Student: Which surface of the target does this binder cover?

Tutor: The target is MutT from Bacillales. The 66-residue minibinder covers several strands and neighboring loops, the N-terminal tail and part of a helix.

Student: The target sequence is: MSKKSKTIIVAVKGVILYQGRILLIKRAAADSAGAGSWECAGGKIEFGESLEAALEREILEETGLAVTTKRILYAVTLLTDPARQVVIITYLCGALRDEVQLSEEHTDYRWCTVSDMNALLPPQIIADFTEHGIFELEGLLQ

The starting binder is: METVKERFLRIAIQIYRENGVKDAEEEVEKLWERLKDSEDNLAEYSDDELYETLSEIFRNAHYLDI

The two are predicted to dock like this:
Amino acid sequence: MSKKSKTIIVAVKGVILYQGRILLIKRAAADSAGAGSWECAGGKIEFGESLEAALEREILEETGLAVTTKRILYAVTLLTDPARQVVIITYLCGALRDEVQLSEEHTDYRWCTVSDMNALLPPQIIADFTEHGIFELEGLLQ
Amino acid sequence: METVKERFLRIAIQIYRENGVKDAEEEVEKLWERLKDSEDNLAEYSDDELYETLSEIFRNAHYLDI
Repeated sequence: MSKKSKTIIVAVKGVILYQGRILLIKRAAADSAGAGSWECAGGKIEFGESLEAALEREILEETGLAVTTKRILYAVTLLTDPARQVVIITYLCGALRDEVQLSEEHTDYRWCTVSDMNALLPPQIIADFTEHGIFELEGLLQ
Repeated sequence: METVKERFLRIAIQIYRENGVKDAEEEVEKLWERLKDSEDNLAEYSDDELYETLSEIFRNAHYLDI
């Protein structure tokens, strides 16, 4: 067989809210496409994990925060390779504290207002947040 | 006859230049290294299909460390 099998990967991302601000983290520059970009915390689910457990595990690993998963905000799908599709499910999460300890995969973090997010996020994420009402979440500081 | 790689690079370079990417040639070589295991899948694409697919991958680059 000469062709790669097509795969579908599921990833979860957290919009982590604390006192009117959303946590963004900055990817380390050492990696592939997307290096140095600001994003929400999260990652791929593992076989057998629930979506919420995977999200809470990834957030704890990447930021040191224990969060409560609240609800799904939106889901999108995209191709990363001709044979690889990713489904990204984005959740609202709440944090009880704002003390972040980053893993080595990220080099910076910021608790962002809407203005901060528009300044830091890549255009595609800004477009997704605009389309899905993320900048209009109740209590979010401008 | 253009190889799969040569066609990929030609179309990817077009996309990257249209979007103002500095060092487009270097960046598309990096993209090829990431996607080359799908070479046989890519061989089935028309030029239009490859352009559309690579344009989608380009637009989603900031999501792609998954």

How is each replacement judged?

Tutor: Against the baseline, the best design so far. Structures and outcomes alike come from computational prediction, with nothing measured in a lab.

Student: What comes of isoleucine in place of the binder's Asn41, with leucine in place of Ala61?

Tutor: A large predicted loss. Asn41 touches target Lys3 and hydrogen-bonds to the backbone of target Lys4, while Ala61 has no stable contact. The variant cannot be placed reliably. Isoleucine's side chain cannot form that bond, which may contribute.

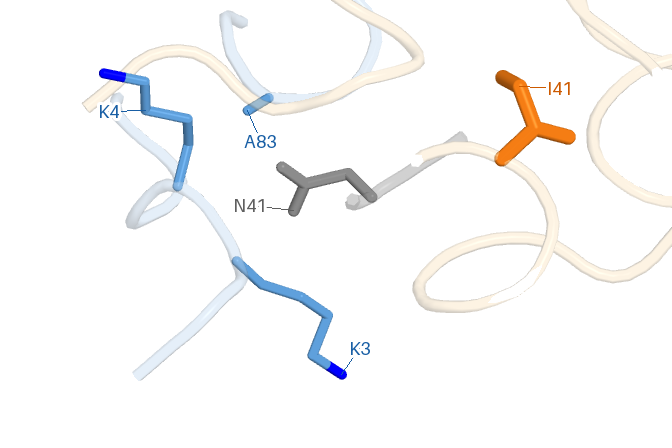
Isoleucine (orange) in place of Asn41 (gray), overlaid on the baseline pose near target Lys3, Lys4 and Ala83 (blue). Each close-up shows one of several predicted models, with close polar atoms joined by dashes; the text goes by what most predictions agree on, which may be fewer bonds.

Student: And alanine in place of Asn41, with arginine in place of Glu56?

Tutor: That ranks worse. Both original side chains hydrogen-bond to target backbone, Asn41 at Lys4 and Glu56 at Leu79. The variant's placement is uncertain, and either replacement could be responsible.

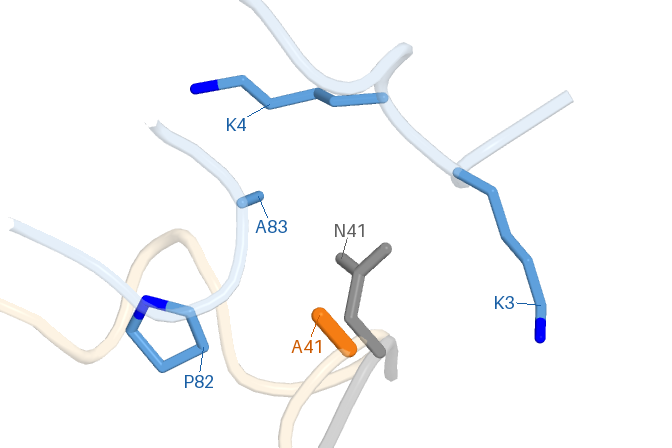
Alanine in place of Asn41, with target Lys3, Lys4 and Pro82.

Student: What about proline in place of His62?

Tutor: It is favored by the calculation and becomes the baseline. Histidine rests against target Pro122. Proline also reaches target Ile125, and its backbone hydrogen-bonds to target Arg27. Binder Asn60 gains a bond to the backbone of target Leu79. The rigid, nonpolar ring may steady this loop against a hydrophobic patch.

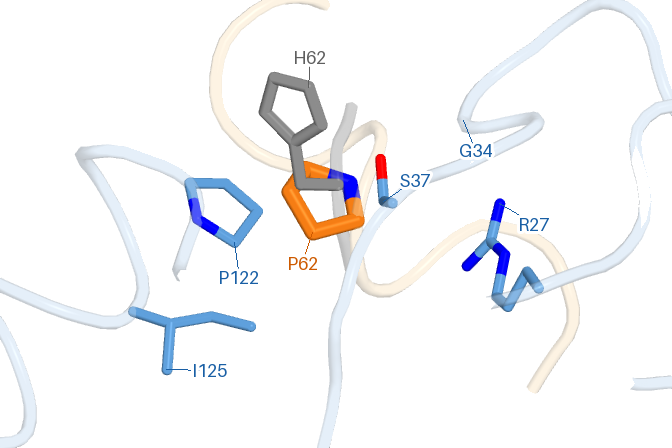
Proline in place of His62, with target Arg27, Pro122 and Ile125.

Student: Next, tyrosine in place of Asp40 and arginine in place of Glu56?

Tutor: The pair is strongly disfavored. Asp40 lies against target Met1, Ser2 and Lys3, and Glu56 bonds to target Leu79. No dependable pose emerges, so new contacts cannot explain the result.

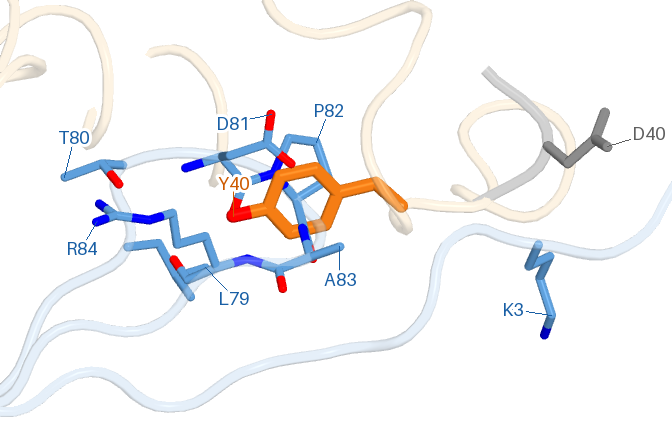
Tyrosine in place of Asp40, overlaid on the baseline pose with target Lys3, Asp81 and Pro82.

Student: How about valine in place of Asn60 and glutamate in place of Ala61?

Tutor: This step ranks far worse. Asn60, in the fourth helix, touches target Leu78 and bonds to Leu79 beside it, while Ala61 only grazes the target. The new arrangement is uncertain, but losing that bond or adding a charge could matter.

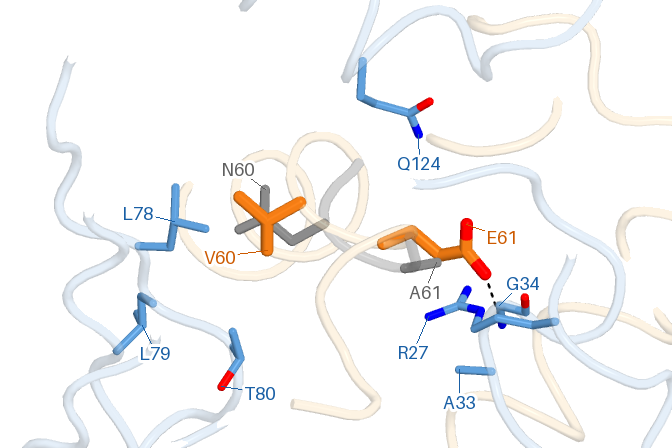
Valine in place of Asn60 and glutamate in place of Ala61, with target Arg27, Leu78 and Leu79.

Student: And methionine in place of Tyr45?

Tutor: A predicted gain, and it is carried forward. Either loop residue merely brushes target Pro82, so direct contact explains little. Binder Asp40 gains a backbone-to-backbone hydrogen bond with target Ser2, suggesting an indirect effect.

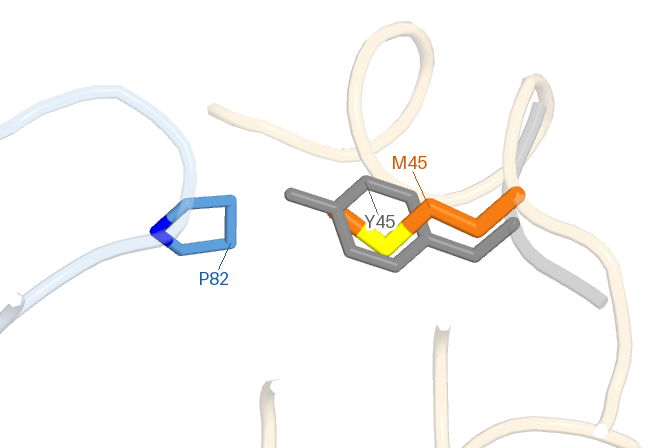
Methionine in place of Tyr45, with target Pro82.

Student: What about tryptophan in place of Glu56 and valine in place of Tyr63?

Tutor: That is inferior by the score. Tryptophan lies along target Thr77 to Leu79 without glutamate's hydrogen bond. Tyr63 touches target Leu78, Ile88 and Ile125 and bonds to Asp128, whereas valine keeps only Leu78. Binder Pro62 loses contacts too. Either the missing bonds or the reduced packing could be to blame.

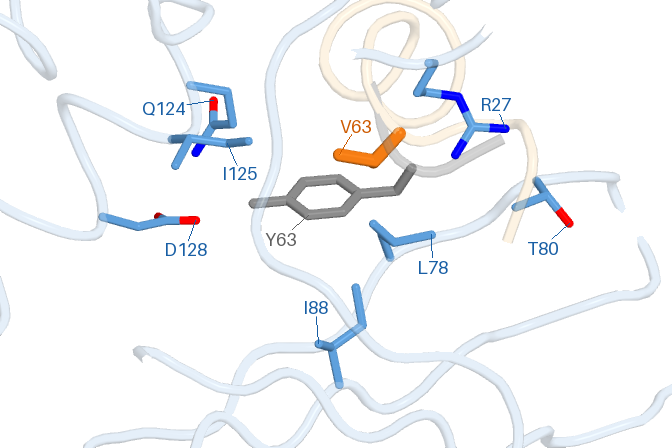
Valine in place of Tyr63, with target Leu78, Ile88, Ile125 and Asp128.

Student: Then proline in place of Glu44, with leucine in place of Ala61?

Tutor: The pair ranks better, and both stay. Proline trades a salt bridge with target Lys3 for packing against it, and binder Asn41 gains contact with target Lys4. Leucine, like alanine, only skims target Arg27, Ala33 and Gly34. Neither earns sole credit, but leucine's acceptance here suggests that replacing Asn41 drove the first step's loss.

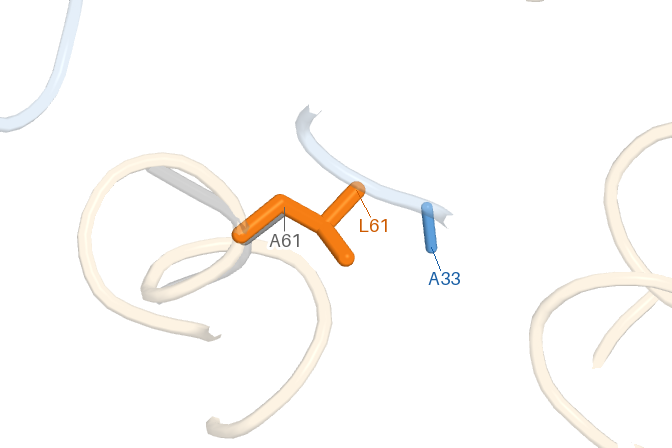
Leucine in place of Ala61, with target Ala33.

Student: What of tyrosine in place of Asp40 and glutamate in place of Ile66?

Tutor: The calculation disfavors them. Tyrosine loses target Ser2. At the binder's C-terminus, glutamate forms a salt bridge with target Lys13, but gives up target Ile88 and approaches target Glu39. Repulsion and lost hydrophobic contact may outweigh the bridge.

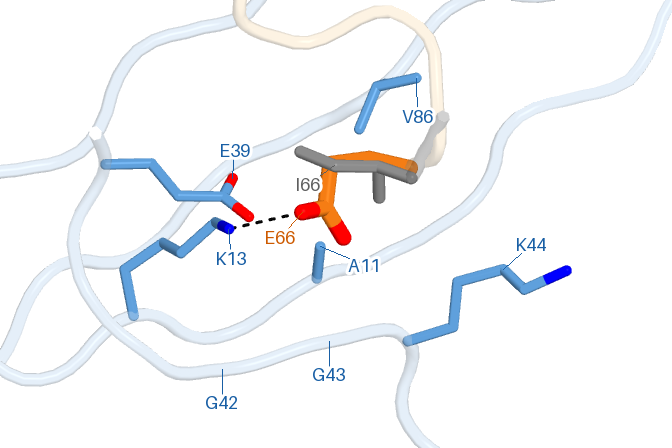
Glutamate in place of Ile66, with target Ala11, Lys13 and Glu39.

Student: And methionine in place of Leu64, with leucine in place of Ile66?

Tutor: This is superior by the score and becomes the baseline. Methionine keeps the contact with target Thr80. Leu66 retains target Ala11 and Ile88 and adds Lys13, Gly43 and Val86. Its shape may suit these strands better, though this step does not isolate it.

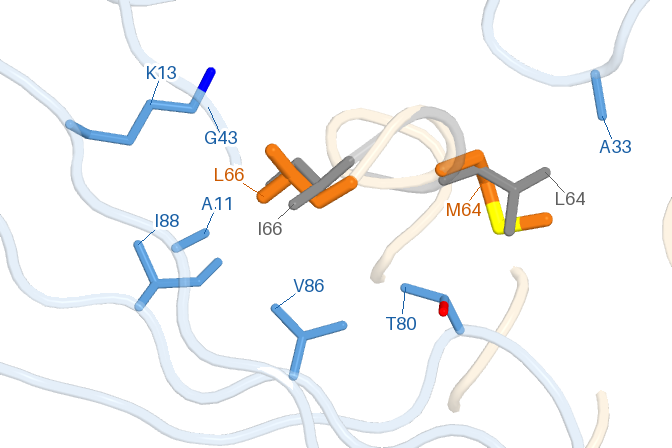
Methionine in place of Leu64 and leucine in place of Ile66, with target Ala11, Thr80, Val86 and Ile88.

Student: How does phenylalanine in place of Glu56 fare?

Tutor: It ranks far worse. The ring touches target Leu78 and Leu79, but binder positions 56 and 60 both lose their hydrogen bonds to the Leu79 backbone. Despite new contacts elsewhere, this strand seems to need polar partners.

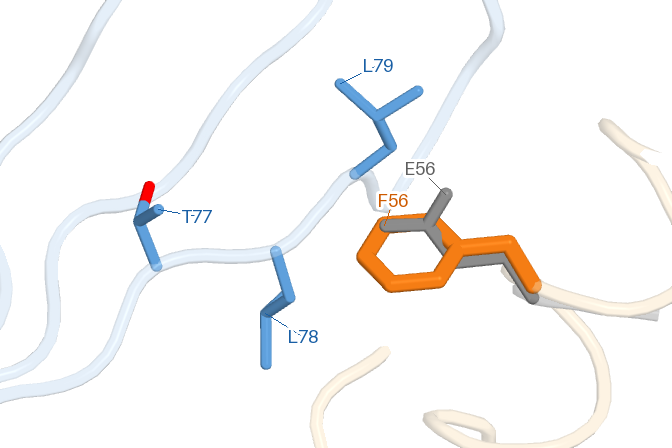
Phenylalanine in place of Glu56, with target Thr77, Leu78 and Leu79.

Student: What about serine in place of Tyr63 and isoleucine in place of Leu66?

Tutor: A predicted loss. Serine hardly reaches the target, giving up tyrosine's packing and its bond to target Asp128. Isoleucine keeps only a backbone bond to target Arg84. It did pack in earlier designs containing Tyr63, so losing the ring may loosen the whole tail.

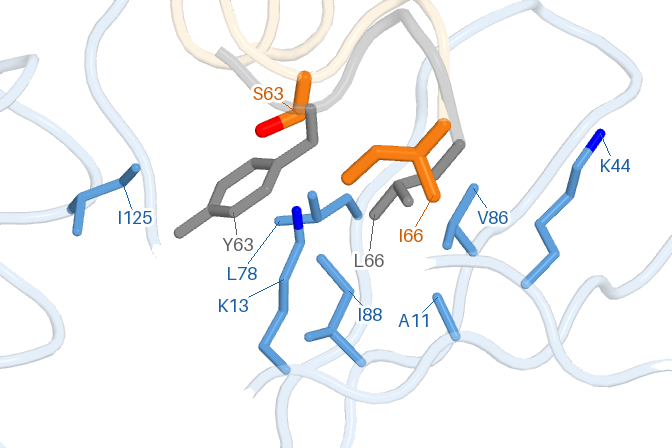
Serine in place of Tyr63 and isoleucine in place of Leu66, with target Leu78, Val86 and Ile88.

Student: And alanine in place of Arg59?

Tutor: The ranking is essentially unchanged, so arginine stays. Both residues scarcely meet target Gln124, suggesting that this helix position contributes little.

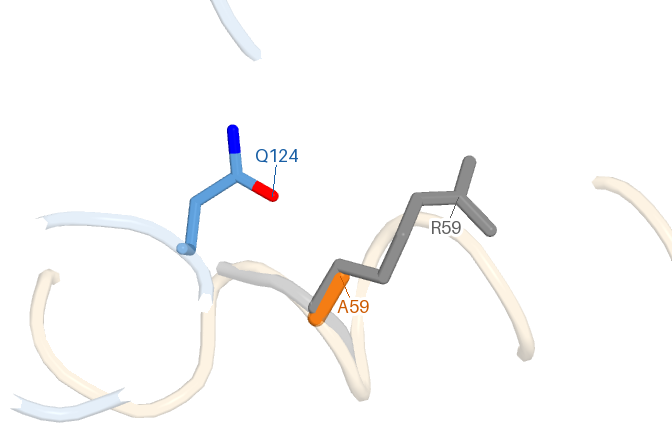
Alanine in place of Arg59, with target Gln124.

Student: Next, aspartate in place of Ser46 and asparagine in place of Asp65?

Tutor: They rank about level with the baseline and are not kept. Position 46 has no lasting contact either way. Asparagine still touches target Arg27 without aspartate's salt bridge, so that charge appears dispensable.

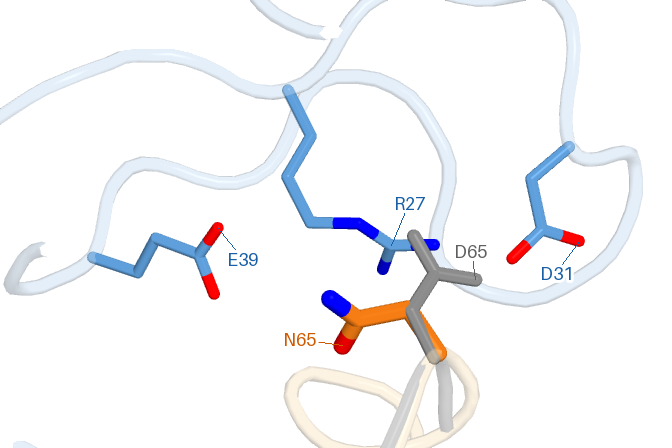
Asparagine in place of Asp65, with target Arg27, Asp31 and Glu39.

Student: What does arginine in place of Leu35 do?

Tutor: It brings a large predicted loss. This second-helix residue exchanges packing against target Asp81 for a salt bridge. However, binder Ser38 loses its bond to Asp81, binder Asp37 nears that same acid, and binder Lys36 nears target Lys44 and Arg84. The lost bond and like-charge pairings probably cost more than the bridge returns.

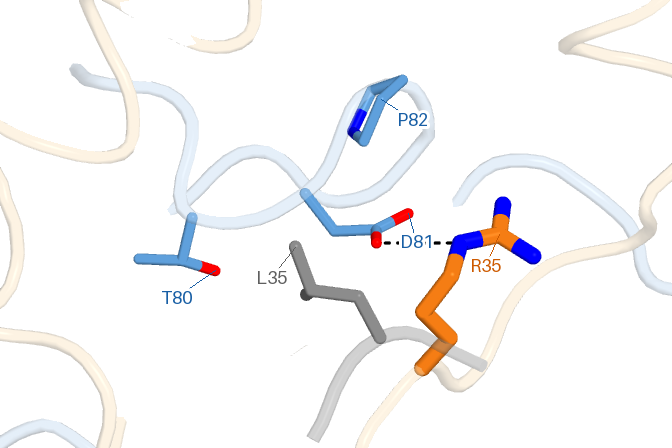
Arginine in place of Leu35, with target Thr80, Asp81 and Pro82.

Student: And tyrosine in place of Lys30, with glutamine in place of Leu66?

Tutor: That is disfavored by the calculation. Lys30, in the second helix, touches target Asp31 and Ser32, and tyrosine keeps only Asp31. Glutamine retains the backbone bond to target Arg84 but none of leucine's packing, plausibly because it is too polar.

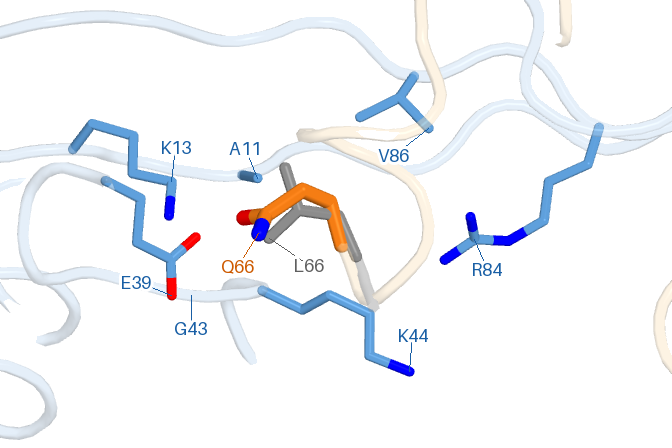
Glutamine in place of Leu66, with target Ala11, Arg84 and Val86.

Student: How about methionine in place of Leu42 and glutamine in place of Asp65?

Tutor: A predicted gain, and both are kept. Methionine, in the third helix, rests on target Pro82 as leucine does, and binder Leu35 now touches it too. Glutamine contacts target Arg27 without the salt bridge. These modest changes do not clearly explain the gain.

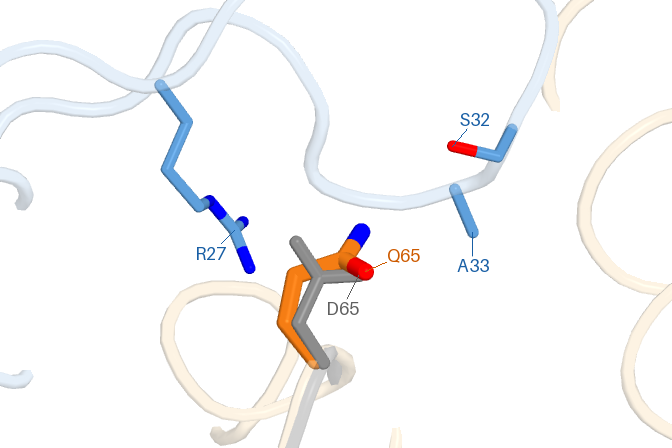
Glutamine in place of Asp65, with target Arg27, Ser32 and Ala33.

Student: And phenylalanine in place of both Lys30 and Leu35?

Tutor: This step ranks worse. Position 30 loses target Asp31, and position 35 loses target Pro82. New backbone bonds form with target Ser2, but binder Asn41 and Pro44 lose packing on the target's tail. The bulky rings may shift the binder.

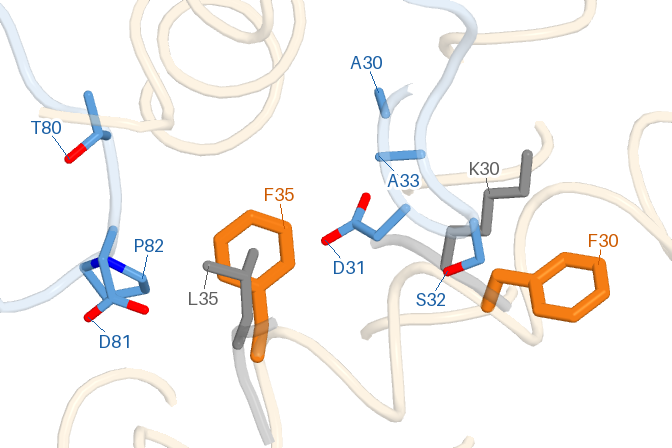
Phenylalanine in place of Lys30 and Leu35, with target Asp31, Ser32, Asp81 and Pro82.

Student: Which design is best overall?

Tutor: The one carrying Met42, Pro44, Met45, Leu61, Pro62, Met64, Gln65 and Leu66, which ranks far better than the start and has a confidently predicted interface. Its sequence is: METVKERFLRIAIQIYRENGVKDAEEEVEKLWERLKDSEDNMAPMSDDELYETLSEIFRNLPYMQL

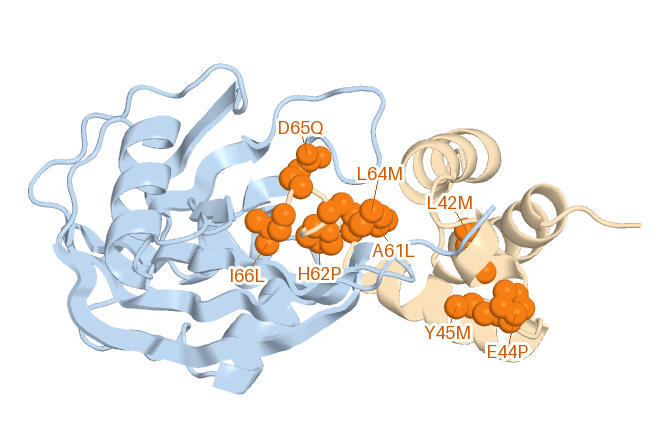
The final complex, with the target pale blue, the binder pale orange and side chains that differ from the start as orange spheres.

Student: So what does this target want from a binder?

Tutor: The predictions favor polar side chains that bond to target backbone: Glu56 and Asn60 at target Leu79, and probably Asn41 at target Lys4. Around target Asp81 and Pro82, they favor nonpolar Leu35, Met42 and Ile57, with Ser38 supplying a hydrogen bond. In the binder's tail, they favor Pro62 against target Pro122 and Ile125, Tyr63 spanning hydrophobic residues to reach target Asp128, and Leu66 against target Ala11, Val86 and Ile88. Salt bridges from binder positions 44 and 65 appear optional.

The clearest things to avoid are phenylalanine at 56 and arginine at 35. Paired replacements also argue against small residues at 63, polar ones at 66, and any exchange that gives up the side-chain bonds to the target's backbone.